Side-chain substitutions in a minibinder against 8-oxo-dGTP diphosphatase

The binder covered a largely nonpolar stretch of β-strands, with adjoining loops and a helix edge, on 8-oxo-dGTP diphosphatase from Alphaproteobacteria. All structures and effects on binding described here were computed, and none was measured.

Target sequence: MLITEADTSPPVPSDGCWNAPEPPPGAGRPIVLVAAAALVDADGRVLLTRRPEGKTMAGLWEFPGGKVGDGETPEEALVRELEEELGIDTRRSCLAPIGFASHAYADFHLLMPLYVCRTWQGTPHAREGQELAWVRPARLGDYAMPPADAPLVPLLRDLL

Starting design, a helical minibinder of 83 residues: GEAEQRRRVLRALARFAAQMPPIHRSQLEQFYQVLRVAGFSDEEIVEFMRTRMLEAMPEEHREQFRRELEAFLRRYLPGFAGR

Co-folded model of the target and the binder:
Amino acid sequence: MLITEADTSPPVPSDGCWNAPEPPPGAGRPIVLVAAAALVDADGRVLLTRRPEGKTMAGLWEFPGGKVGDGETPEEALVRELEEELGIDTRRSCLAPIGFASHAYADFHLLMPLYVCRTWQGTPHAREGQELAWVRPARLGDYAMPPADAPLVPLLRDLL
Amino acid sequence: GEAEQRRRVLRALARFAAQMPPIHRSQLEQFYQVLRVAGFSDEEIVEFMRTRMLEAMPEEHREQFRRELEAFLRRYLPGFAGR
């Protein structure tokens, strides 16, 4: 239910430069929810995948994951997508949320929760023609990424 | 419609938020900022934080979450603080 009433008292600014973010241009675009994983191996490296030719943003490196379907949680979608893309089996309890990205594309707004995952069965391998790279967190900035994924790099460098 | 889609998105994100380590104010700022960029209003975001995020938190973390949320609201959205 929408909030329909507010106090008539004027708001009191906090000391110094309190700022609500400005409303985004693109309000009203359909929202696409995507769940993504930073898979971290025993050496502390993070898996990136590079999209194959013929896909949107081909040639860019991204965290593996995919769209959250109707009726799934982000964790359920991510477990399904990691098996489909990489052939690994993990559990929702092995997915630790660490943040999420928000990016306005021309026709839709992407919201992308990101999880760290350190535990799975199987060896990640490309099942959809993608390239794979295991990358130290300090070197993630060397990889060209979609605009949604790139801002997550500093978060991972700080936490890993 | 659009409002229903936004509610479905927030419902899906509530579990994500509940699995995070105890919420710090900087994480609430991040949630707020990304939801505002996605087009959610202050009212929608505060209602989401006070209801669905709180309800999704494990019981042992709810009091800490309330304290962090109230501190966030006092600093950034004082018209919502104390409700």

In the binder's first helix, Phe16 lay against target Pro97, Gly99, Phe100, Pro113 and Tyr115, while Gln5, Arg6 and Val9 gathered around target Ile31. The second helix reached target Phe100, Ser102, His109 and Leu111. Each variant was made from, and compared with, the best design up to that point, called the working design.

(1) Gln30→Leu/Glu43→Val scored below the starting design and was discarded. Neither original residue, in helices 2 and 3 respectively, had a persistent contact with the target. The variant could not be placed reliably, so contacts did not explain the loss.

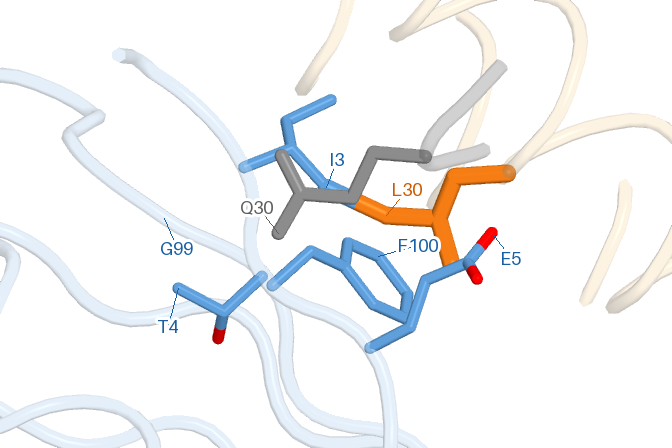
Gln30→Leu, with the old side chain in gray, the new one in orange, and target residues including Glu5, Gly99 and Phe100 in blue. Each close-up shows one of several predicted models, with close polar atoms joined by dashes; only those that persist from model to model count as bonds in the text.

(2) Val37→Glu was predicted to stabilize the complex and became the working design. In helix 2, valine had rested against target His109. In a shifted pose, glutamate hydrogen-bonded to target Ser102, and its backbone bonded to His109. These bonds may have suited this polar spot better than valine's nonpolar contact, although the shift itself could have contributed.

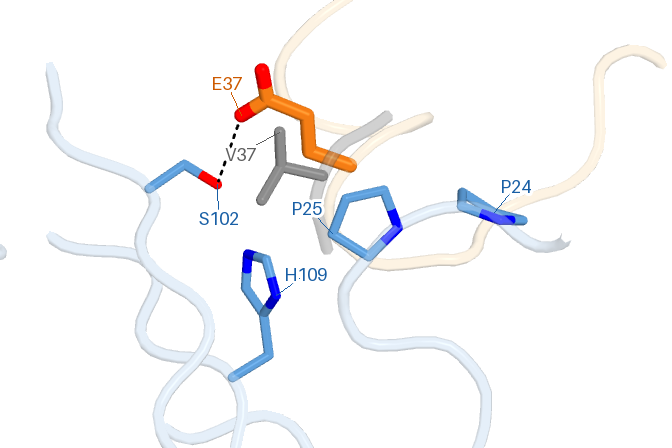
Val37→Glu with target Pro24, Pro25, Ser102 and His109.

(3) Val9→Lys/Arg36→Ala gave a large predicted loss and was rejected. Val9 in helix 1 had packed against target Ile31, whereas Arg36 in helix 2 only grazed target Pro24. No dependable pose emerged for the variant. Placing a charge against a hydrophobic side chain was a plausible cause, but the substitutions were not tested separately.

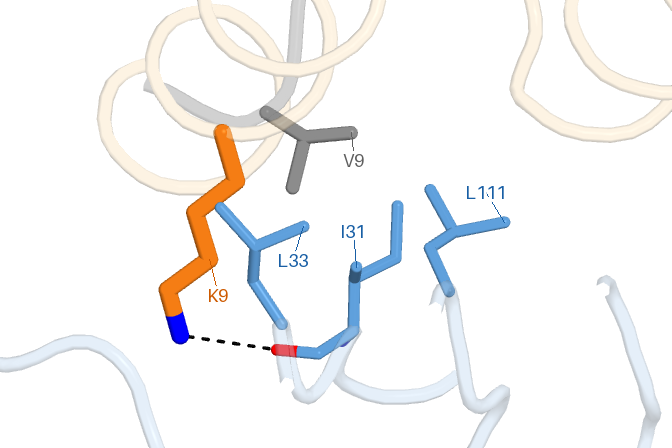
Val9→Lys with target Ile31, Leu33 and Leu111.

(4) Glu29→Asp/Arg75→Glu was predicted to be tolerated, without benefit, and was not kept. Position 29 in helix 2 made no lasting contact with either side chain, and the charge reversal in helix 4 removed only a marginal contact with target Val12. The pose moved and binder Tyr32 left target Trp18, at no evident net cost.

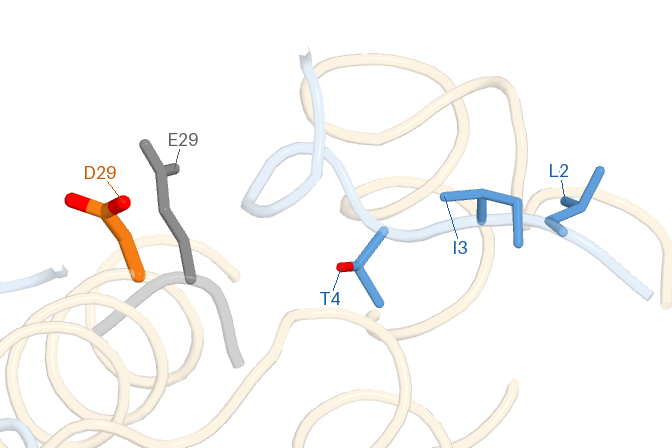
Glu29→Asp with target Leu2, Ile3 and Thr4.

(5) Gln5→Thr/Arg75→Gln scored about level with the working design, which was retained. Gln5 in helix 1 had hydrogen-bonded to the backbone of target Ile31; the shorter threonine packed against that residue instead, perhaps compensating. Gln75 made no regular contact. As the binder shifted, its Arg36 settled against target Pro24 and its Phe31 left target Phe100.

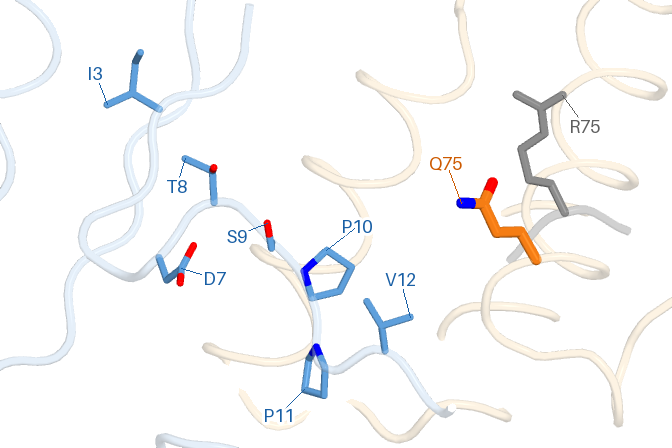
Arg75→Gln with target Ile3 and the segment from Asp7 to Val12.

(6) Gln33→Leu/Gly39→Ala was about as likely to bind as the working design, by the model, and was not adopted. In helix 2, Leu33 reached target Trp18 and Pro21, where glutamine had had no consistent partner. In the following loop, Gly39 had skimmed target Pro24, whereas Ala39 lay against target Ala27. The altered pose also brought binder Val9 onto target Leu111. Extra packing, mostly on the target's N-terminal segment, thus brought no predicted advantage.

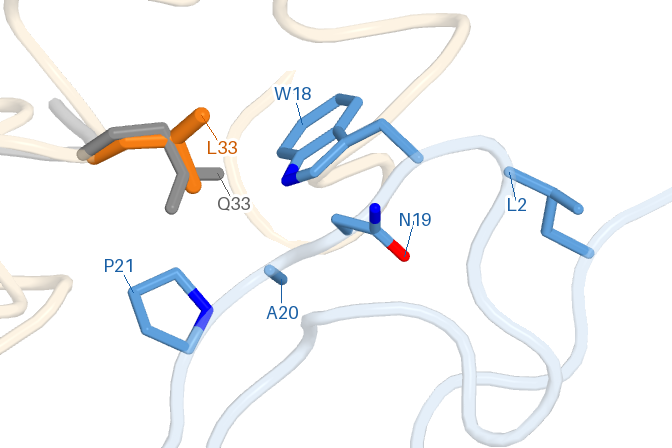
Gln33→Leu with target Trp18, Asn19, Ala20 and Pro21.

(7) Phe16→Tyr produced neither a predicted gain nor a loss, so phenylalanine stayed. The ring kept all its partners at this helix 1 position, and tyrosine added hydrogen bonds to the backbone of target Ile98, Gly99 and Leu114. With a shift in pose, binder Arg8 also bonded to the backbone of target Gly69. The new bonds may only have repaid the cost of removing the hydroxyl from water.

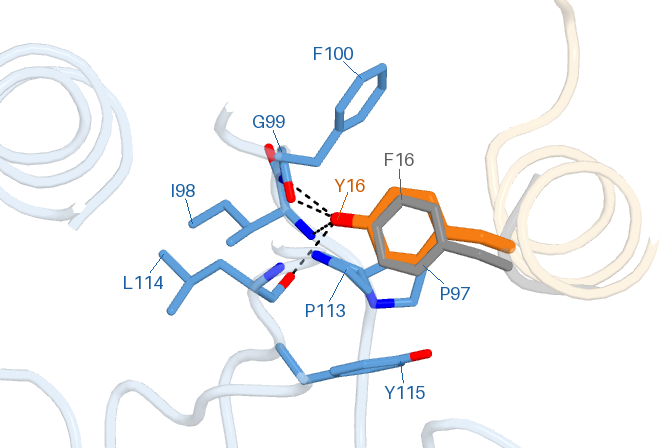
Phe16→Tyr with target Pro97 to Phe100 and Pro113 to Tyr115.

(8) Arg6→Leu/Gln19→Lys, both in helix 1, was predicted to destabilize the complex and was dropped. Arg6 had only brushed target Ile31, but Gln19 had hydrogen-bonded to target Glu75 and leaned on Pro97. Lysine might in principle pair with that glutamate, yet the variant had no reliable placement. Loss of the glutamine contacts was one possible cause, though Leu6 could not be excluded.

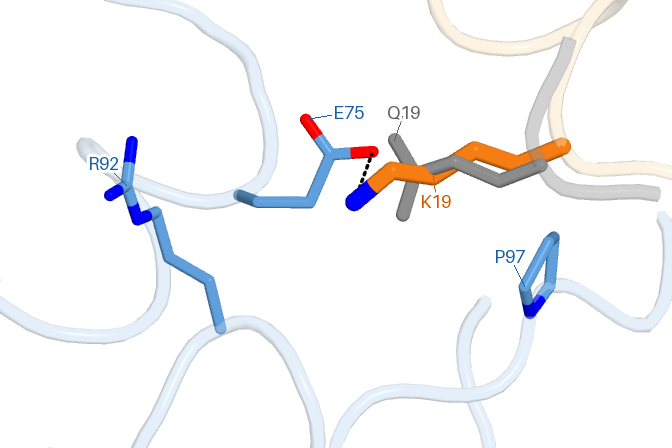
Gln19→Lys with target Glu75, Arg92 and Pro97.

(9) Pro21→Trp/Glu37→Ala gave a large predicted gain and became the working design. Binder position 21, in helix 1, had no persistent target contact before or after. Ala37 gave up the bond to target Ser102 but kept the backbone bond to His109. In the new pose, binder Leu13 met target Leu33 and Pro113, and binder Met20 reached target Ile98. Binder Ala12, Arg15 and Phe16 lost contact with target Pro74, Thr73 and Gly99, respectively. Replacing a helix-disrupting proline, or shrinking residue 37, may have seated helix 1 better on the hydrophobic strands, but neither substitution could be credited alone.

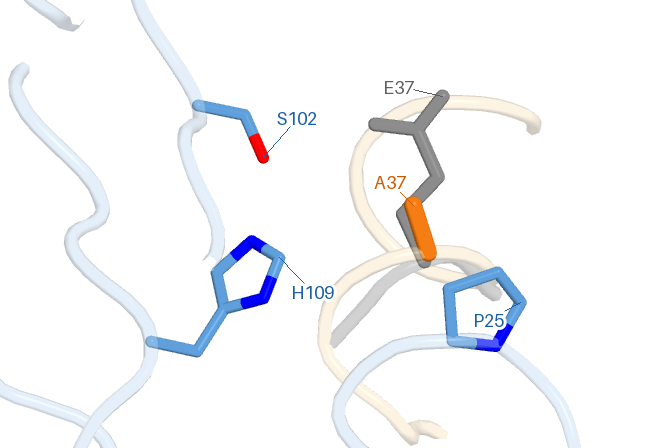
Glu37→Ala with target Pro25, Ser102 and His109.

(10) Ala37→Met was predicted to be neutral, and alanine was kept. The binder moved, and the backbone bond to target His109 gave way to packing against target Pro21 and Pro24. That bond therefore appeared replaceable.

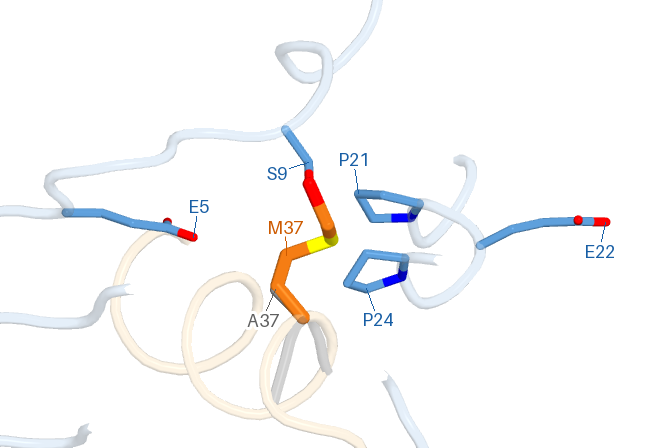
Ala37→Met, with the old binder laid onto the new pose, near target Pro21, Glu22 and Pro24.

(11) Arg8→Leu/Met20→Lys scored far below the working design and was discarded. Position 8 in helix 1 traded a glancing contact with target Asp70 for similarly light ones with Leu33, Val68, Gly69 and Glu72. Further along the helix, Met20 had covered target Pro97, Ile98 and Gly99, whereas lysine scarcely reached the first two. The shifted binder lost the packing of Leu13 on target Leu33 and Pro113 and of Phe16 on target Tyr115, and its Glu4 approached the like-charged target Asp70. New contacts of binder Val9 with target Leu111 and binder Phe16 with target Gly99 did not compensate. A charge on this nonpolar strand was the likelier cause, although it was not tested alone.

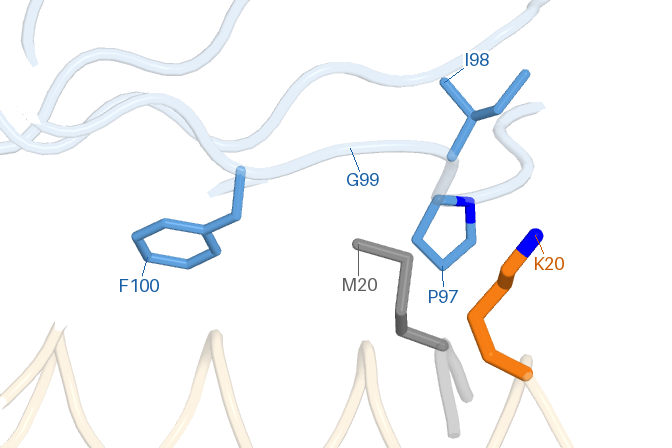
Met20→Lys with target Pro97, Ile98, Gly99 and Phe100.

(12) Ala37→Ile/Leu77→Phe left predicted binding essentially unchanged and was not carried forward. Ile37 lay against target Pro10 and lacked the backbone bond to His109. Phe77, at a previously unengaged loop position, met target Trp18, and binder Val34 lost its packing on target Ser102 as the pose changed. New N-terminal contacts again yielded no net benefit.

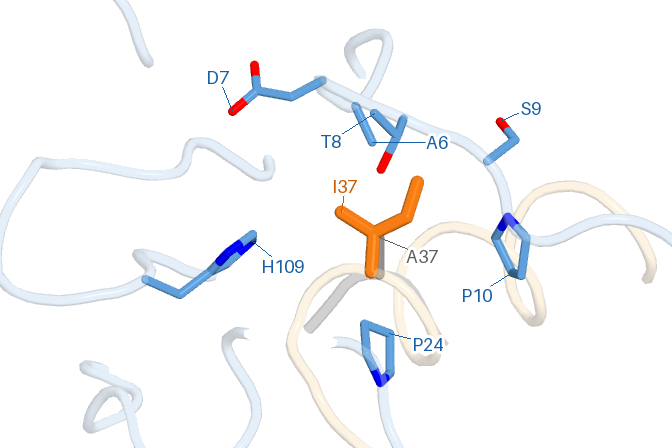
Ala37→Ile, with the old binder laid onto the new pose, near target Pro10, Pro24 and His109.

(13) Ile23→Ser/Val34→Met was more likely to bind, by the model, and became the working design. Ile23 in helix 1 had made only faint contact with target Pro97, and serine had no lasting partner. In helix 2, Met34 preserved valine's packing on target Phe100 and Ser102 and, in an adjusted pose, added a backbone hydrogen bond to Ser102. The flexible methionine may have let the helix settle better, and serine may have suited a position off the interface; their contributions were not separated.

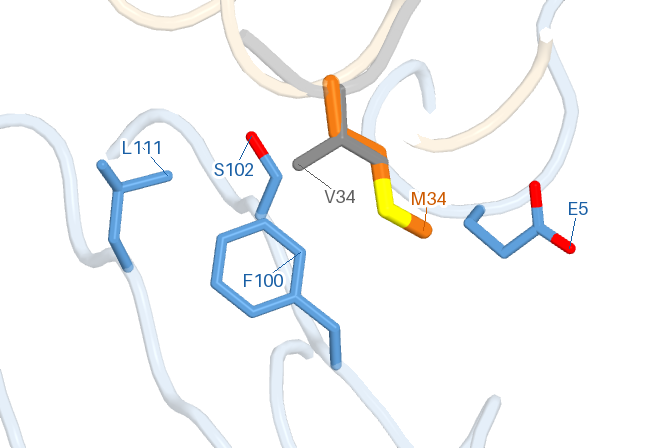
Val34→Met with target Glu5, Phe100, Ser102 and Leu111.

(14) Arg15→Thr scored about the same as the working design and was not adopted. This helix 1 threonine packed against target Glu75, which arginine had hardly touched. Binder Gln33 and Tyr76 gained contact with target Trp18, while binder Met20 lost target Ile98 and Gly99, changes that may have offset one another.

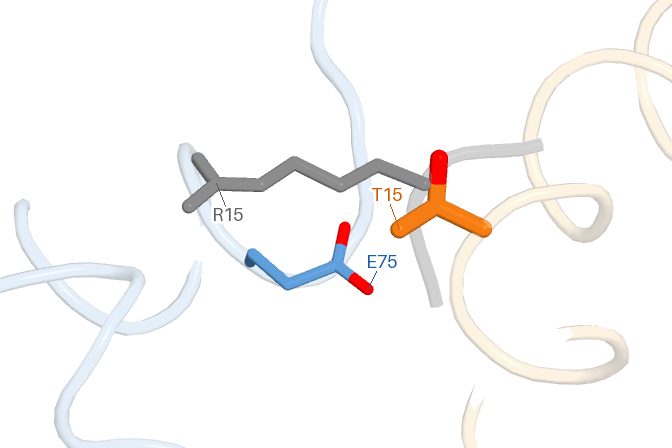
Arg15→Thr with target Glu75.

(15) Glu2→Gln was predicted to be tolerated but no better, leaving the working design unchanged. At the start of helix 1, glutamate had grazed target Gly28, and glutamine touched Gly28, Arg29 and Pro30 just as lightly. Binder Met20 lost contact with target Ile98. The charge at this peripheral position appeared to matter little.

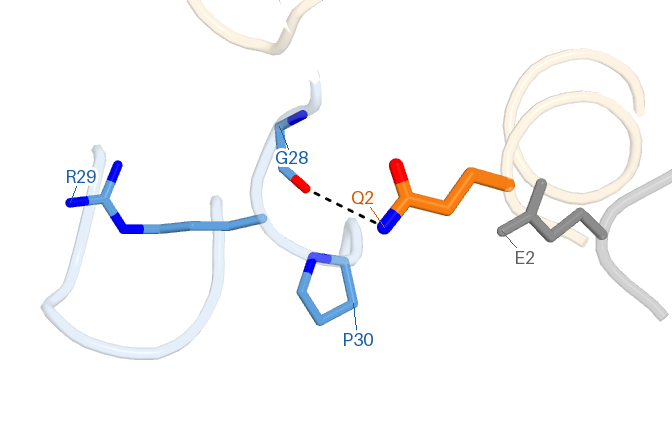
Glu2→Gln with target Gly28, Arg29 and Pro30.

The best design overall was variant 13, which differed from the start by Pro21→Trp/Ile23→Ser/Val34→Met/Val37→Ala. It scored far above the starting design, and its interface was predicted with confidence.

Final design: GEAEQRRRVLRALARFAAQMWPSHRSQLEQFYQMLRAAGFSDEEIVEFMRTRMLEAMPEEHREQFRRELEAFLRRYLPGFAGR

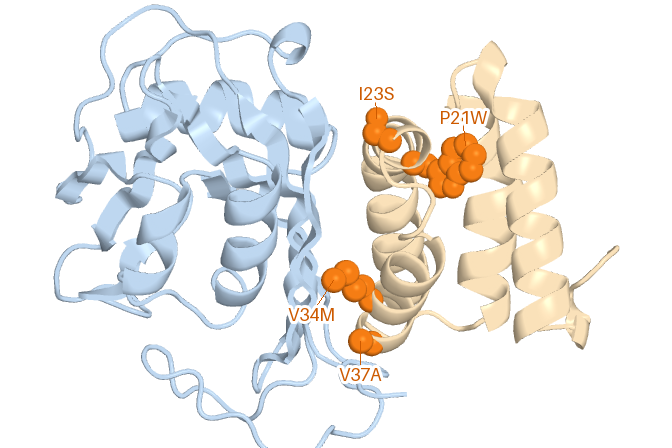
The whole final complex, with the target in pale blue, the binder in pale orange and the side chains that differ from the start as orange spheres.

The predictions favored a hydrophobic binder face laid across the target's strands. In helix 1, this meant Val9 on target Ile31, Leu13 on target Leu33, Phe100 and Pro113, and Met20 along target Pro97 to Gly99. Position 16 suited an aromatic ring, phenylalanine or tyrosine, among target Pro97, Phe100, Pro113 and Tyr115. Binder Gln5 and Gln19 flanked this core, bonding to the target Ile31 backbone and resting on target Pro97, respectively. Binder Phe31 and Met34 covered target Phe100, binder Ala38 met target His109 and Leu111, and binder Phe40 lay on target Ile31.

The bonds to target Ser102 and His109 came from the binder backbone at positions 34 and 37 and needed no polar side chain; alanine sufficed at 37, where methionine and isoleucine added nothing. Binder Trp21 and Ser23 accompanied predicted gains without steady target contact. The predictions argued against lysine at binder positions 9 and 20, and less strongly at 19, although each was tested alongside another substitution. They gave no net reward for extra contacts with the target's N-terminal segment or for extra hydrogen bonds from position 16.